# Designing a Binder for a Basic, Strand-Rich Protein Surface

The surface covered by the binder is an exposed β-strand with neighboring strands beside it and a short helix at one end. It is rich in lysine and arginine, but it also has an oily patch where the strands meet the helix. It belongs to 30S ribosomal protein S3Ae from Candidatus Pacearchaeota, a component of the small ribosomal subunit.

Target sequence: MAQAKRKKKFFDVEIPVVNKDTQLQAYEISELEGRFLKYDLTRMLKGKSMMLTLKVRAEKDKATASPKKIVLLPYFLRRMIRKGTNSVEDSFAAECKDAVLKIKPFLITRRKVSRAVRKALRNKAREELVNYVKDKTSYELFDEIIRNQIQKPLSLKLKKIYPLALCEIRVLESRDKI

The binder is a minibinder of 76 residues. One strand lies along the target's exposed strand, while helices 1 and 3 cover the rest of the site.

Starting design, the first current lead: QEIEYTEEEYEEIEELFDRFFDELDEIMGEDGSVDEEELEELLERYMALAEQEFGSNAEAIKAMLQQIYDRIVAAQ

Co-folded model of the target and the binder:
């Protein structure tokens, strides 16, 4: 009698935030529920070195992956720094409609600035981001960060304090409420 | 180019990469330059950690670490 091994199948997993599909192996599609995928998006984003972590949801006949965490690689950020500038970083939590977010902005000033200016930039960026995310879902925020739609308006608001050479979100990570 | 893992593994795997990136940031100069020996030592340490502590995920983690390393070297 031959062995009776179950055969793993390939299932399509949609990744709407980057308009891509991938395949995962499992015996049943339900086994994909709650799995995580970590991707390097550098090739897709043409010049941004970004790591994306996705969480898979499986329904009866389809699986989708939605963003859970984005990280910009340190070397990408550091090569944007020029002599005679300052970097400004922060790390904080903020609540959006469906999640608690860890947010780490990364700012580069156009020239060296005082500690007071760096603190003002840091505080204003935190304030603006905390307020901005309140009315958004985590999915919307990840989509906007990937499409550079949060960073540009934030930079314009911070310009009132001091002009930036770079305004980025280095880390966005979502966690379920409660 | 990708790592697949379970919900139970999320914290450990994400912490591994967070620590790797933090240590990478510590050895980089302000302009993104890095001493090649320090970078290789960092990579080797994390390759060993992946092999020792991450079981079936070790090869995928190591492949991604190698890809990151190669990209940094190419950018120097």

Structures and binding outcomes alike are computer predictions, and no experiment has tested them. Every mutation below is in the binder, and each variant is compared with the current lead.

## The binder's strand and the first helix

The first variant combined Glu4 to Leu with Tyr10 to Trp. Glu4, on the strand, packed against the target's Leu24, Arg35 and Leu37 and formed a salt bridge with Arg35. Tyr10, on helix 1, packed on the target's Phe36 and Lys68 and hydrogen-bonded to Glu173. With these mutations, the binder was predicted to bind the target far worse, so the lead stood. Leu4 still touched the target's Leu24 and Arg35, and Trp10 spread over more of the surface. The lost charge pair with Arg35 may have contributed, but the contacts do not explain so large a drop.

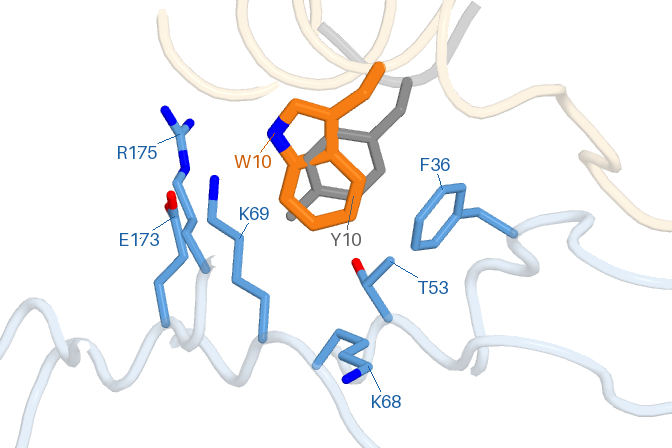
Tyr10 to Trp, with the old side chain in gray, the new one in orange and the target's residues, including Phe36, Lys68 and Glu173, in blue. In every panel, a dashed line is a polar contact in that particular model; the description keeps to bonds found in a majority of the models.

The next variant carried Asp18 to Phe, Phe21 to Glu and Asp31 to Gly. Asp18 formed a salt bridge with the target's Lys69; Phe21 packed into the oily patch of Met51, Val71, Leu73 and Pro74; Asp31, in a loop, only brushed Arg78 and Arg79. The predicted affinity showed a plain loss, and the lead was kept. Phe18 found no lasting partner, and Glu21 kept only Leu73 and Pro74, although Gly31 gained backbone hydrogen bonds to the target's Arg78 and Ile81. A charged Glu21 probably suits an oily patch poorly.

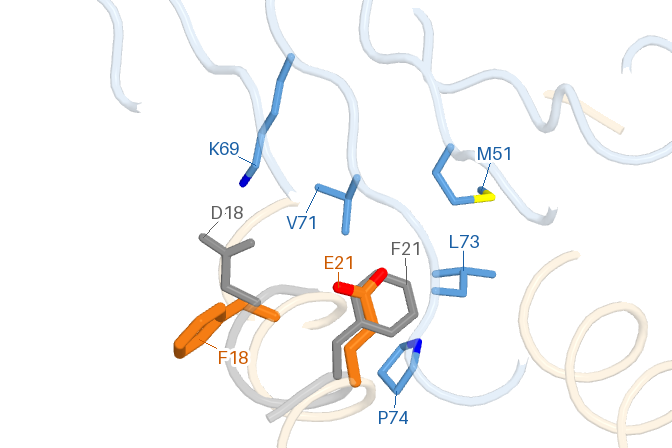
Phe21 to Glu and Asp18 to Phe, near the target's Met51, Lys69, Val71, Leu73 and Pro74.

Asp18 to Glu, Met64 to Phe and Arg71 to Gly were then combined. Asp18 paired with the target's Lys69. On helix 3, Met64 packed on Lys38 and Met51, while Arg71 formed a salt bridge with Asp40 and a hydrogen bond to Thr42. Built from the current lead, this variant was predicted to be much the weaker binder and was dropped. Phe64 gained contact with the target's Tyr39 and Asp40, but Glu18 and Gly71 held nothing steadily. Gly71 has no side chain with which to replace the lost interactions, a likely part of the cost.

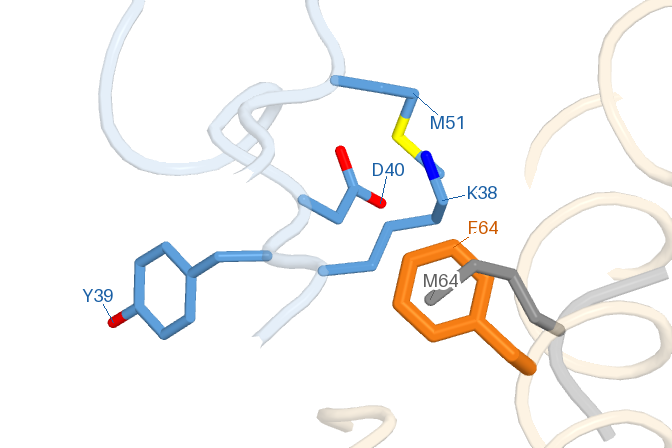
Met64 to Phe, beside the target's Lys38, Tyr39, Asp40 and Met51.

Glu7 to Met was paired with Gln67 to Leu. Glu7 packed on the target's Phe36 and formed a salt bridge with Lys55; Gln67 hydrogen-bonded to Asp40. The predicted binding call was a large loss, leaving the lead unchanged. Met7 packed on the target's Gly34 and Phe36, and Leu67 rested against Asp40. Both new side chains are uncharged and oily, so the polar partners, Lys55 and Asp40, were probably left poorly satisfied.

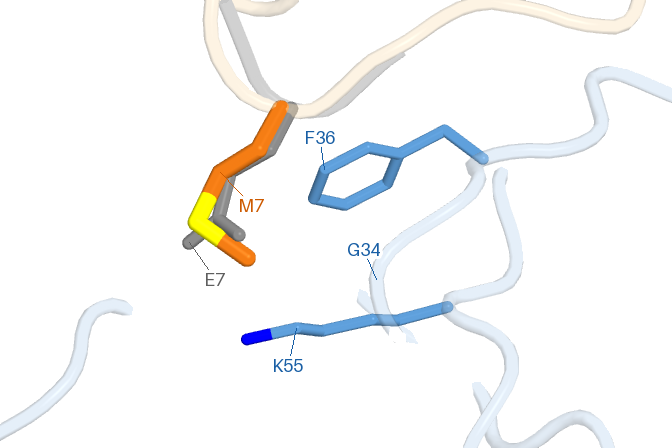
Glu7 to Met, with the target's Gly34, Phe36 and Lys55.

Ile3 to Leu came with Glu7 to Phe. Ile3 made backbone hydrogen bonds with the target's Lys38 and packed on it; Glu7 had the Phe36 and Lys55 contacts just described. The predicted effect on binding was strongly detrimental, and the lead remained. Leu3 reproduced the contacts of Ile3, whereas Phe7 kept Phe36 but lost the Lys55 salt bridge. That missing charge pair is a plausible contributor, alongside contacts lost elsewhere on the helices.

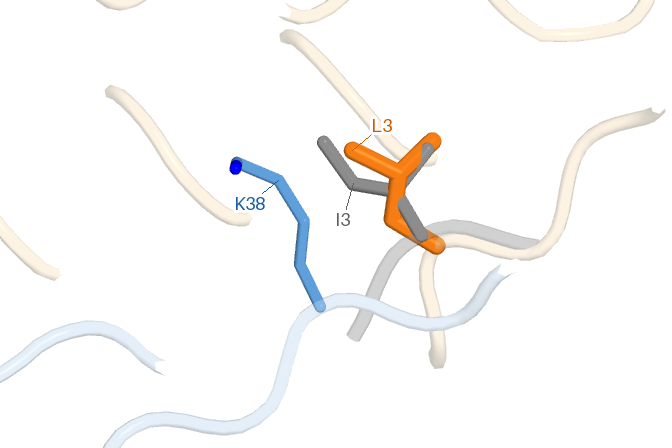
Ile3 to Leu, next to the target's Lys38.

Glu7 to Tyr, Tyr10 to Asp and Asp25 to Leu formed the next variant. Glu7 and Tyr10 had the roles already described, and Asp25 packed on the target's Pro74 while forming a salt bridge with Arg78. If these mutations are made, the binder is predicted to bind far worse; the lead was retained. The model gave no trustworthy placement, so no new contacts can be read. Leu25 has no charge to offer Arg78, which may be one part of the problem.

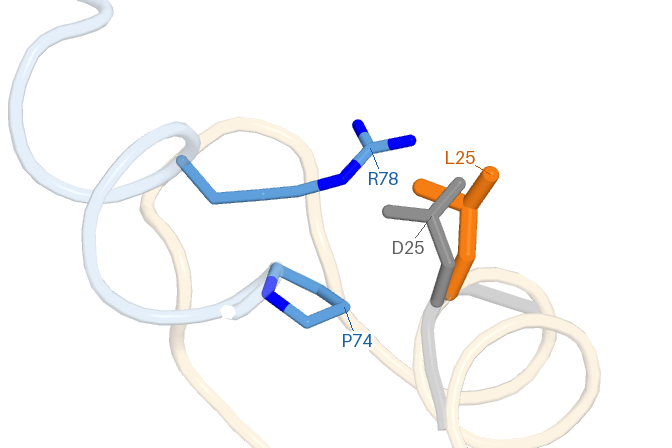
Asp25 to Leu, laid onto the earlier design's pose, near the target's Pro74 and Arg78.

## The end of helix 1 and the face of helix 3

Gly29 to Asn, Glu30 to Asp and Ile72 to Thr were tested together. Gly29 and Glu30 made only slight contact with the target, at Arg78 and, for Glu30, Ile81; Ile72 packed on Tyr75. The predicted affinity showed a plain gain, and this variant became the current lead. Asp30 now formed a salt bridge with the target's Arg78 and packed on Ile81, while Thr72 touched Tyr75 only lightly. The new charge pair may have helped, but the three mutations were not separated.

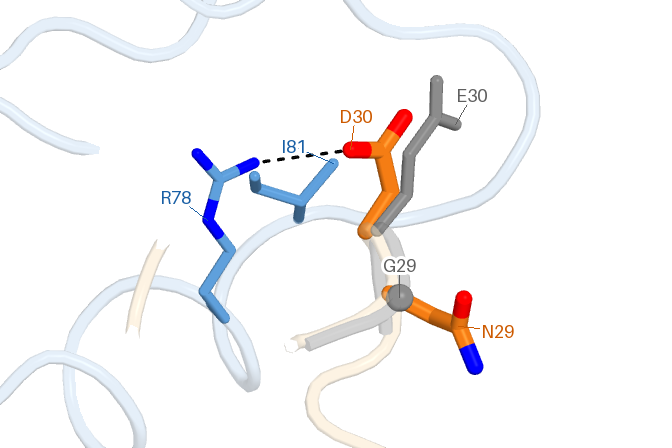
Glu30 to Asp and Gly29 to Asn, near the target's Arg78 and Ile81.

Glu4 to Leu returned, now with Glu14 to Arg and Asp18 to Asn. Glu4 still paired with the target's Arg35, and Asp18 with Lys69. Glu14 formed salt bridges with Lys38 and Lys69 and hydrogen-bonded to Thr53. Built from the current lead, the variant was predicted to be by far the weaker binder and was set aside. Its pose was too uncertain to supply contacts. Arg14 would bring positive charge toward two lysines, a likely source of repulsion.

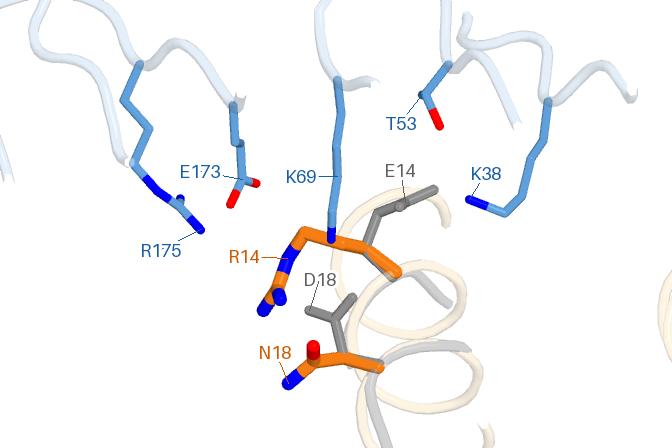
Glu14 to Arg and Asp18 to Asn, laid onto the earlier design's pose, with the target's Lys38, Thr53 and Lys69.

Gly32 to Asp was joined with Arg71 to Asp. Gly32 grazed the target's Arg78 and Arg79. Arg71 formed a salt bridge with Asp40 and packed on Thr42 and Tyr75, but sat close to the like-charged Arg43. The predicted binding call was a plain gain, and the variant became the current lead. Asp71 formed a salt bridge with Arg43 and a hydrogen bond to Tyr75, though it now lay near Asp40's matching charge. Asp32 had no steady contact, while the binder's Asn29 gained a hydrogen bond to Arg78. Pairing with Arg43 may have helped, but the credit cannot be divided.

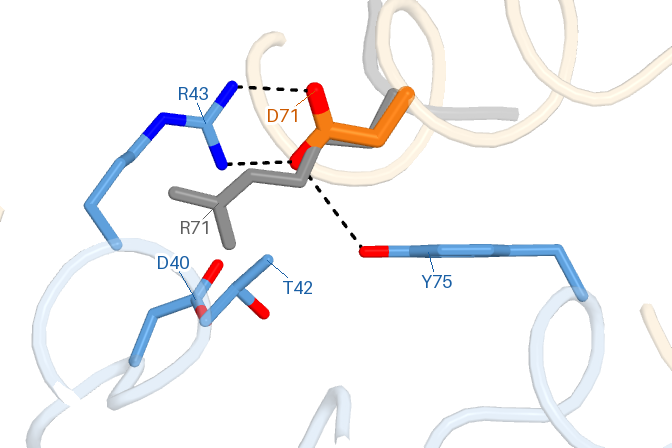
Arg71 to Asp, among the target's Asp40, Thr42, Arg43 and Tyr75.

## The acidic face of helix 1

Glu11 to Asp accompanied Glu15 to Gln. Glu11 formed a salt bridge with the target's Arg175; Glu15 had no steady contact. The predicted effect on binding was roughly neutral, so the lead was not replaced. Asp11 kept the Arg175 salt bridge, and Gln15 remained without a partner. Preserving the negative charge at position 11 probably explains the small effect.

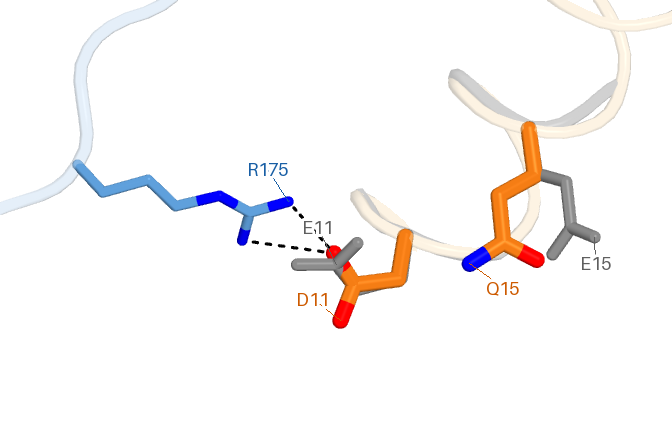
Glu11 to Asp and Glu15 to Gln, near the target's Arg175.

Glu14 to Gln was combined with Met28 to Lys. Glu14 held the target's Lys38, Thr53 and Lys69, and Met28 packed on Pro74, Tyr75 and Arg78. With both changes, the binder was predicted to bind far worse, and the lead was kept. No reliable contacts emerged. Gln14 lacks the negative charge that had faced two lysines, which plausibly weakened the interface.

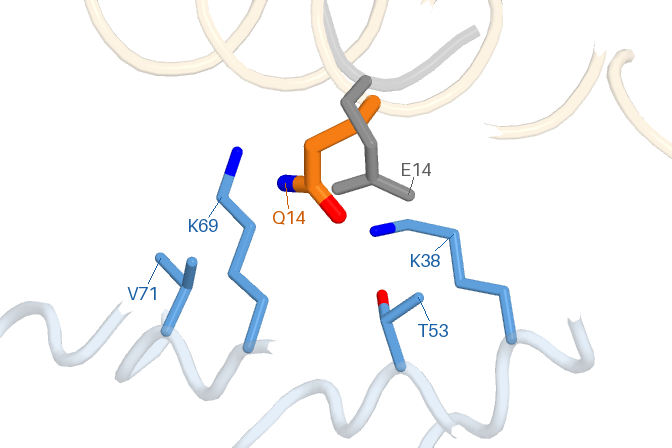
Glu14 to Gln, laid onto the earlier design's pose, with the target's Lys38, Thr53, Lys69 and Val71.

## The strand edge and the oily patch

Glu4 to Leu, Leu24 to Ile and Met28 to Phe made up the next variant. Glu4 paired with the target's Arg35, Leu24 packed on Pro74, and Met28 covered Pro74, Tyr75 and Arg78. Predicted affinity was near parity, so the lead stayed. Leu4 retained the target's Leu24 and Arg35, Ile24 retained Pro74, and Phe28 retained Tyr75 and Arg78. The binder's Glu7 lost its Lys55 salt bridge, but Asp25 gained one with Arg170. Largely preserved packing may have offset the losses.

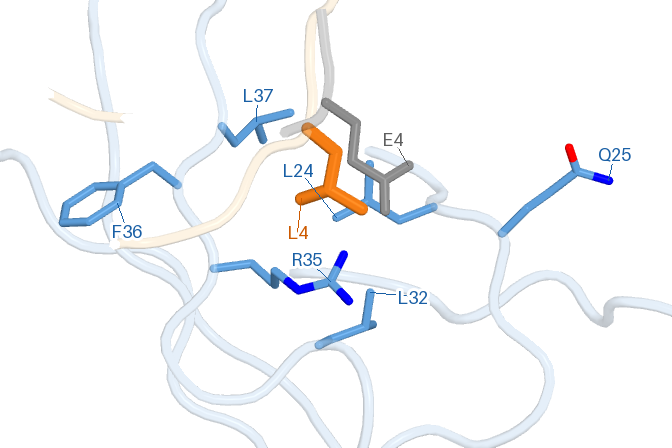
Glu4 to Leu, near the target's Leu24, Arg35, Phe36 and Leu37.

Glu4 to Pro was tried with Tyr10 to Glu. Glu4 had its Arg35 salt bridge and packing, and Tyr10 its contacts with the target's Phe36, Lys68 and Glu173. Built from the current lead, this was predicted to be much the weaker binder and was not adopted. The modelled pose was too unsure to show what replaced those contacts. Glu10 would put a negative charge near the target's Glu173, a possible source of repulsion.

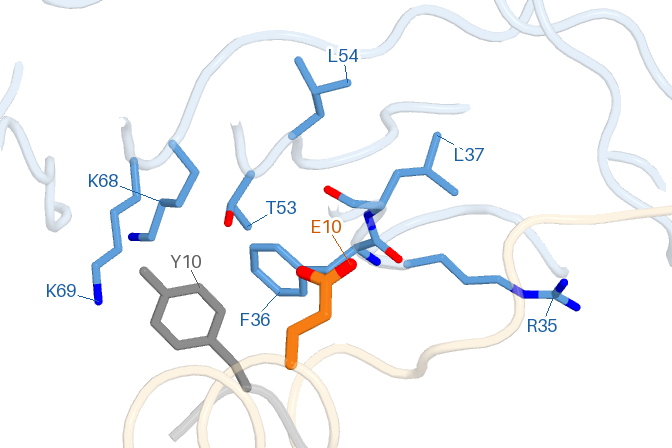
Tyr10 to Glu, laid onto the earlier design's pose, around the target's Phe36, Thr53, Lys68 and Lys69.

Ile3 to Val, Phe21 to Asn and Asp32 to Gly came together. Ile3 bonded through its backbone to the target's Lys38 and packed on it; Phe21 packed on Val71, Leu73 and Pro74; Asp32 had no steady contact. The predicted binding call was essentially no change, and the lead was kept. Val3 preserved the backbone bonds, Asn21 touched only Pro74, and Gly32 skimmed Arg78 and Arg79. Asn29 lost its contacts with Arg78, but Asp30 regained a salt bridge there, a possible compensation.

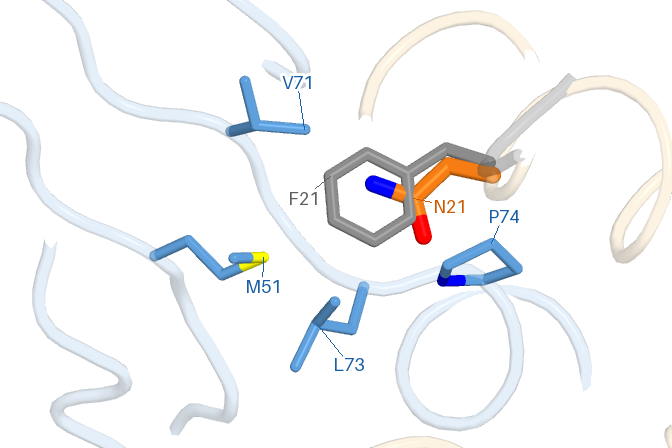
Phe21 to Asn, beside the target's Met51, Val71, Leu73 and Pro74.

Glu4 to Lys was paired with Met28 to Phe. Glu4 formed its salt bridge with the target's Arg35, and Met28 packed on Pro74, Tyr75 and Arg78. The predicted effect was strongly detrimental, so the lead remained. Lys4's side chain hydrogen-bonded to the backbone of the target's Gln23 and packed on Leu24 and Leu37; Phe28 kept Tyr75 and Arg78. Positive charge on Lys4 is probably unwelcome near Arg35.

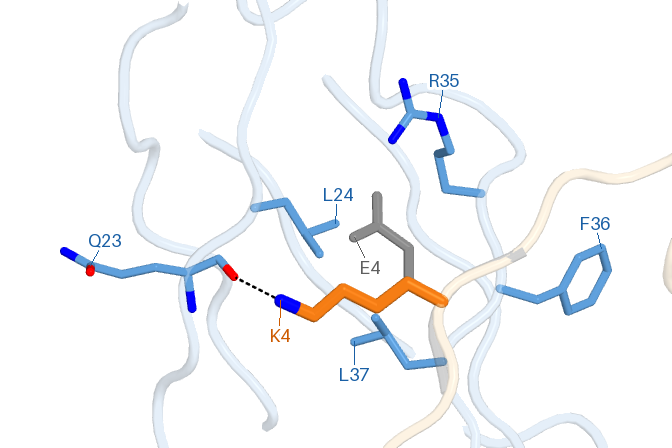
Glu4 to Lys, near the target's Gln23, Leu24, Arg35 and Leu37.

## Aromatic and small contacts on the helices

Tyr10 to Trp, Phe17 to Trp and Ala75 to Glu were combined. Tyr10 contacted the target's Phe36, Lys68 and Glu173; Phe17 packed on Lys38, and Ala75 on Tyr75. With all three mutations, the binder was predicted to bind far worse, and the lead was unchanged. With no dependable pose, the contacts offer no explanation. Extra bulk at all three positions may have been hard to accommodate.

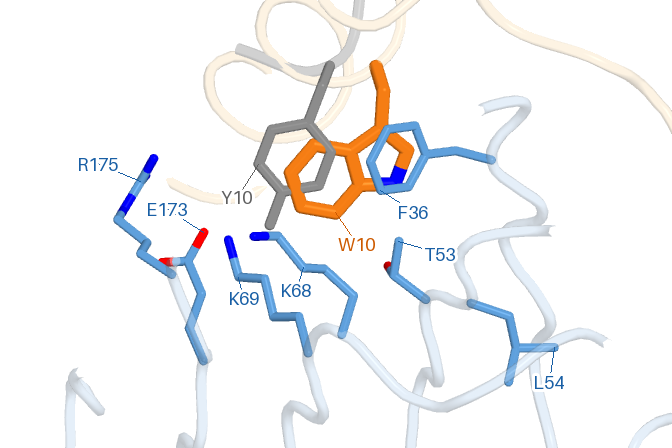
Tyr10 to Trp, laid onto the earlier design's pose, near the target's Phe36, Lys68, Lys69 and Glu173.

## The final design

The best design overall was the last current lead. It carries Gly29 to Asn, Glu30 to Asp, Gly32 to Asp, Arg71 to Asp and Ile72 to Thr, and it is predicted to bind better than the starting design.

Final sequence: QEIEYTEEEYEEIEELFDRFFDELDEIMNDDDSVDEEELEELLERYMALAEQEFGSNAEAIKAMLQQIYDDTVAAQ

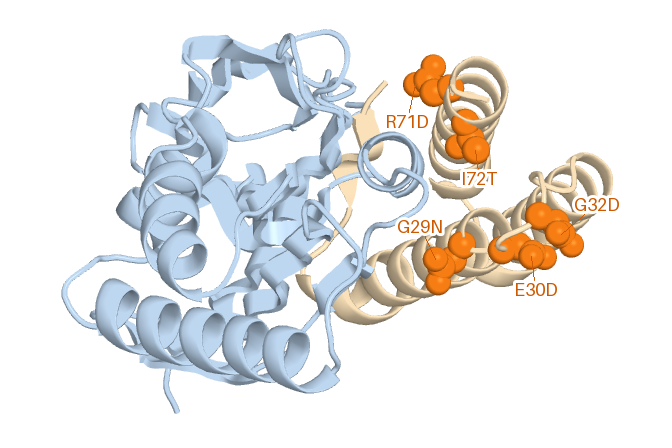
The whole final complex, with the target in pale blue, the binder in pale orange and the side chains that differ from the start as orange spheres.

## What this target wants from a binder

The predictions favor acidic side chains facing the target's basic residues. Glu14 opposite Lys38 and Lys69 is a sound choice to keep, since variants with Arg or Gln there fell far behind. Asp18 opposite Lys69 and Glu7 opposite Lys55 follow the same pattern, though every test of these three positions included other mutations. At position 11, Asp served about as well as Glu. At position 4, Leu appeared in both poor and neutral variants, so Glu is not strictly required; Lys and Pro appeared only in poor ones.

Tyr10 is best left alone: Trp, Asp and Glu all occurred in much weaker variants. On the strand, position 3 needs its backbone pairing with Lys38, and Val was tolerated. Against the oily patch, the predictions favor nonpolar side chains at 24 and 28, where Ile and Phe were tolerated together. Position 21 accepted Asn in a neutral variant, while Glu appeared in a weaker one.

Near Arg78 and Arg43, the gains came with Asn29, Asp30, Asp32, Asp71 and Thr72, but only in groups. Asp32 is the least certain, because a variant returning it to Gly held level. Above all, the predictions advise against placing positive charge near the target's lysines and arginines, or trading established charge pairs for oily bulk.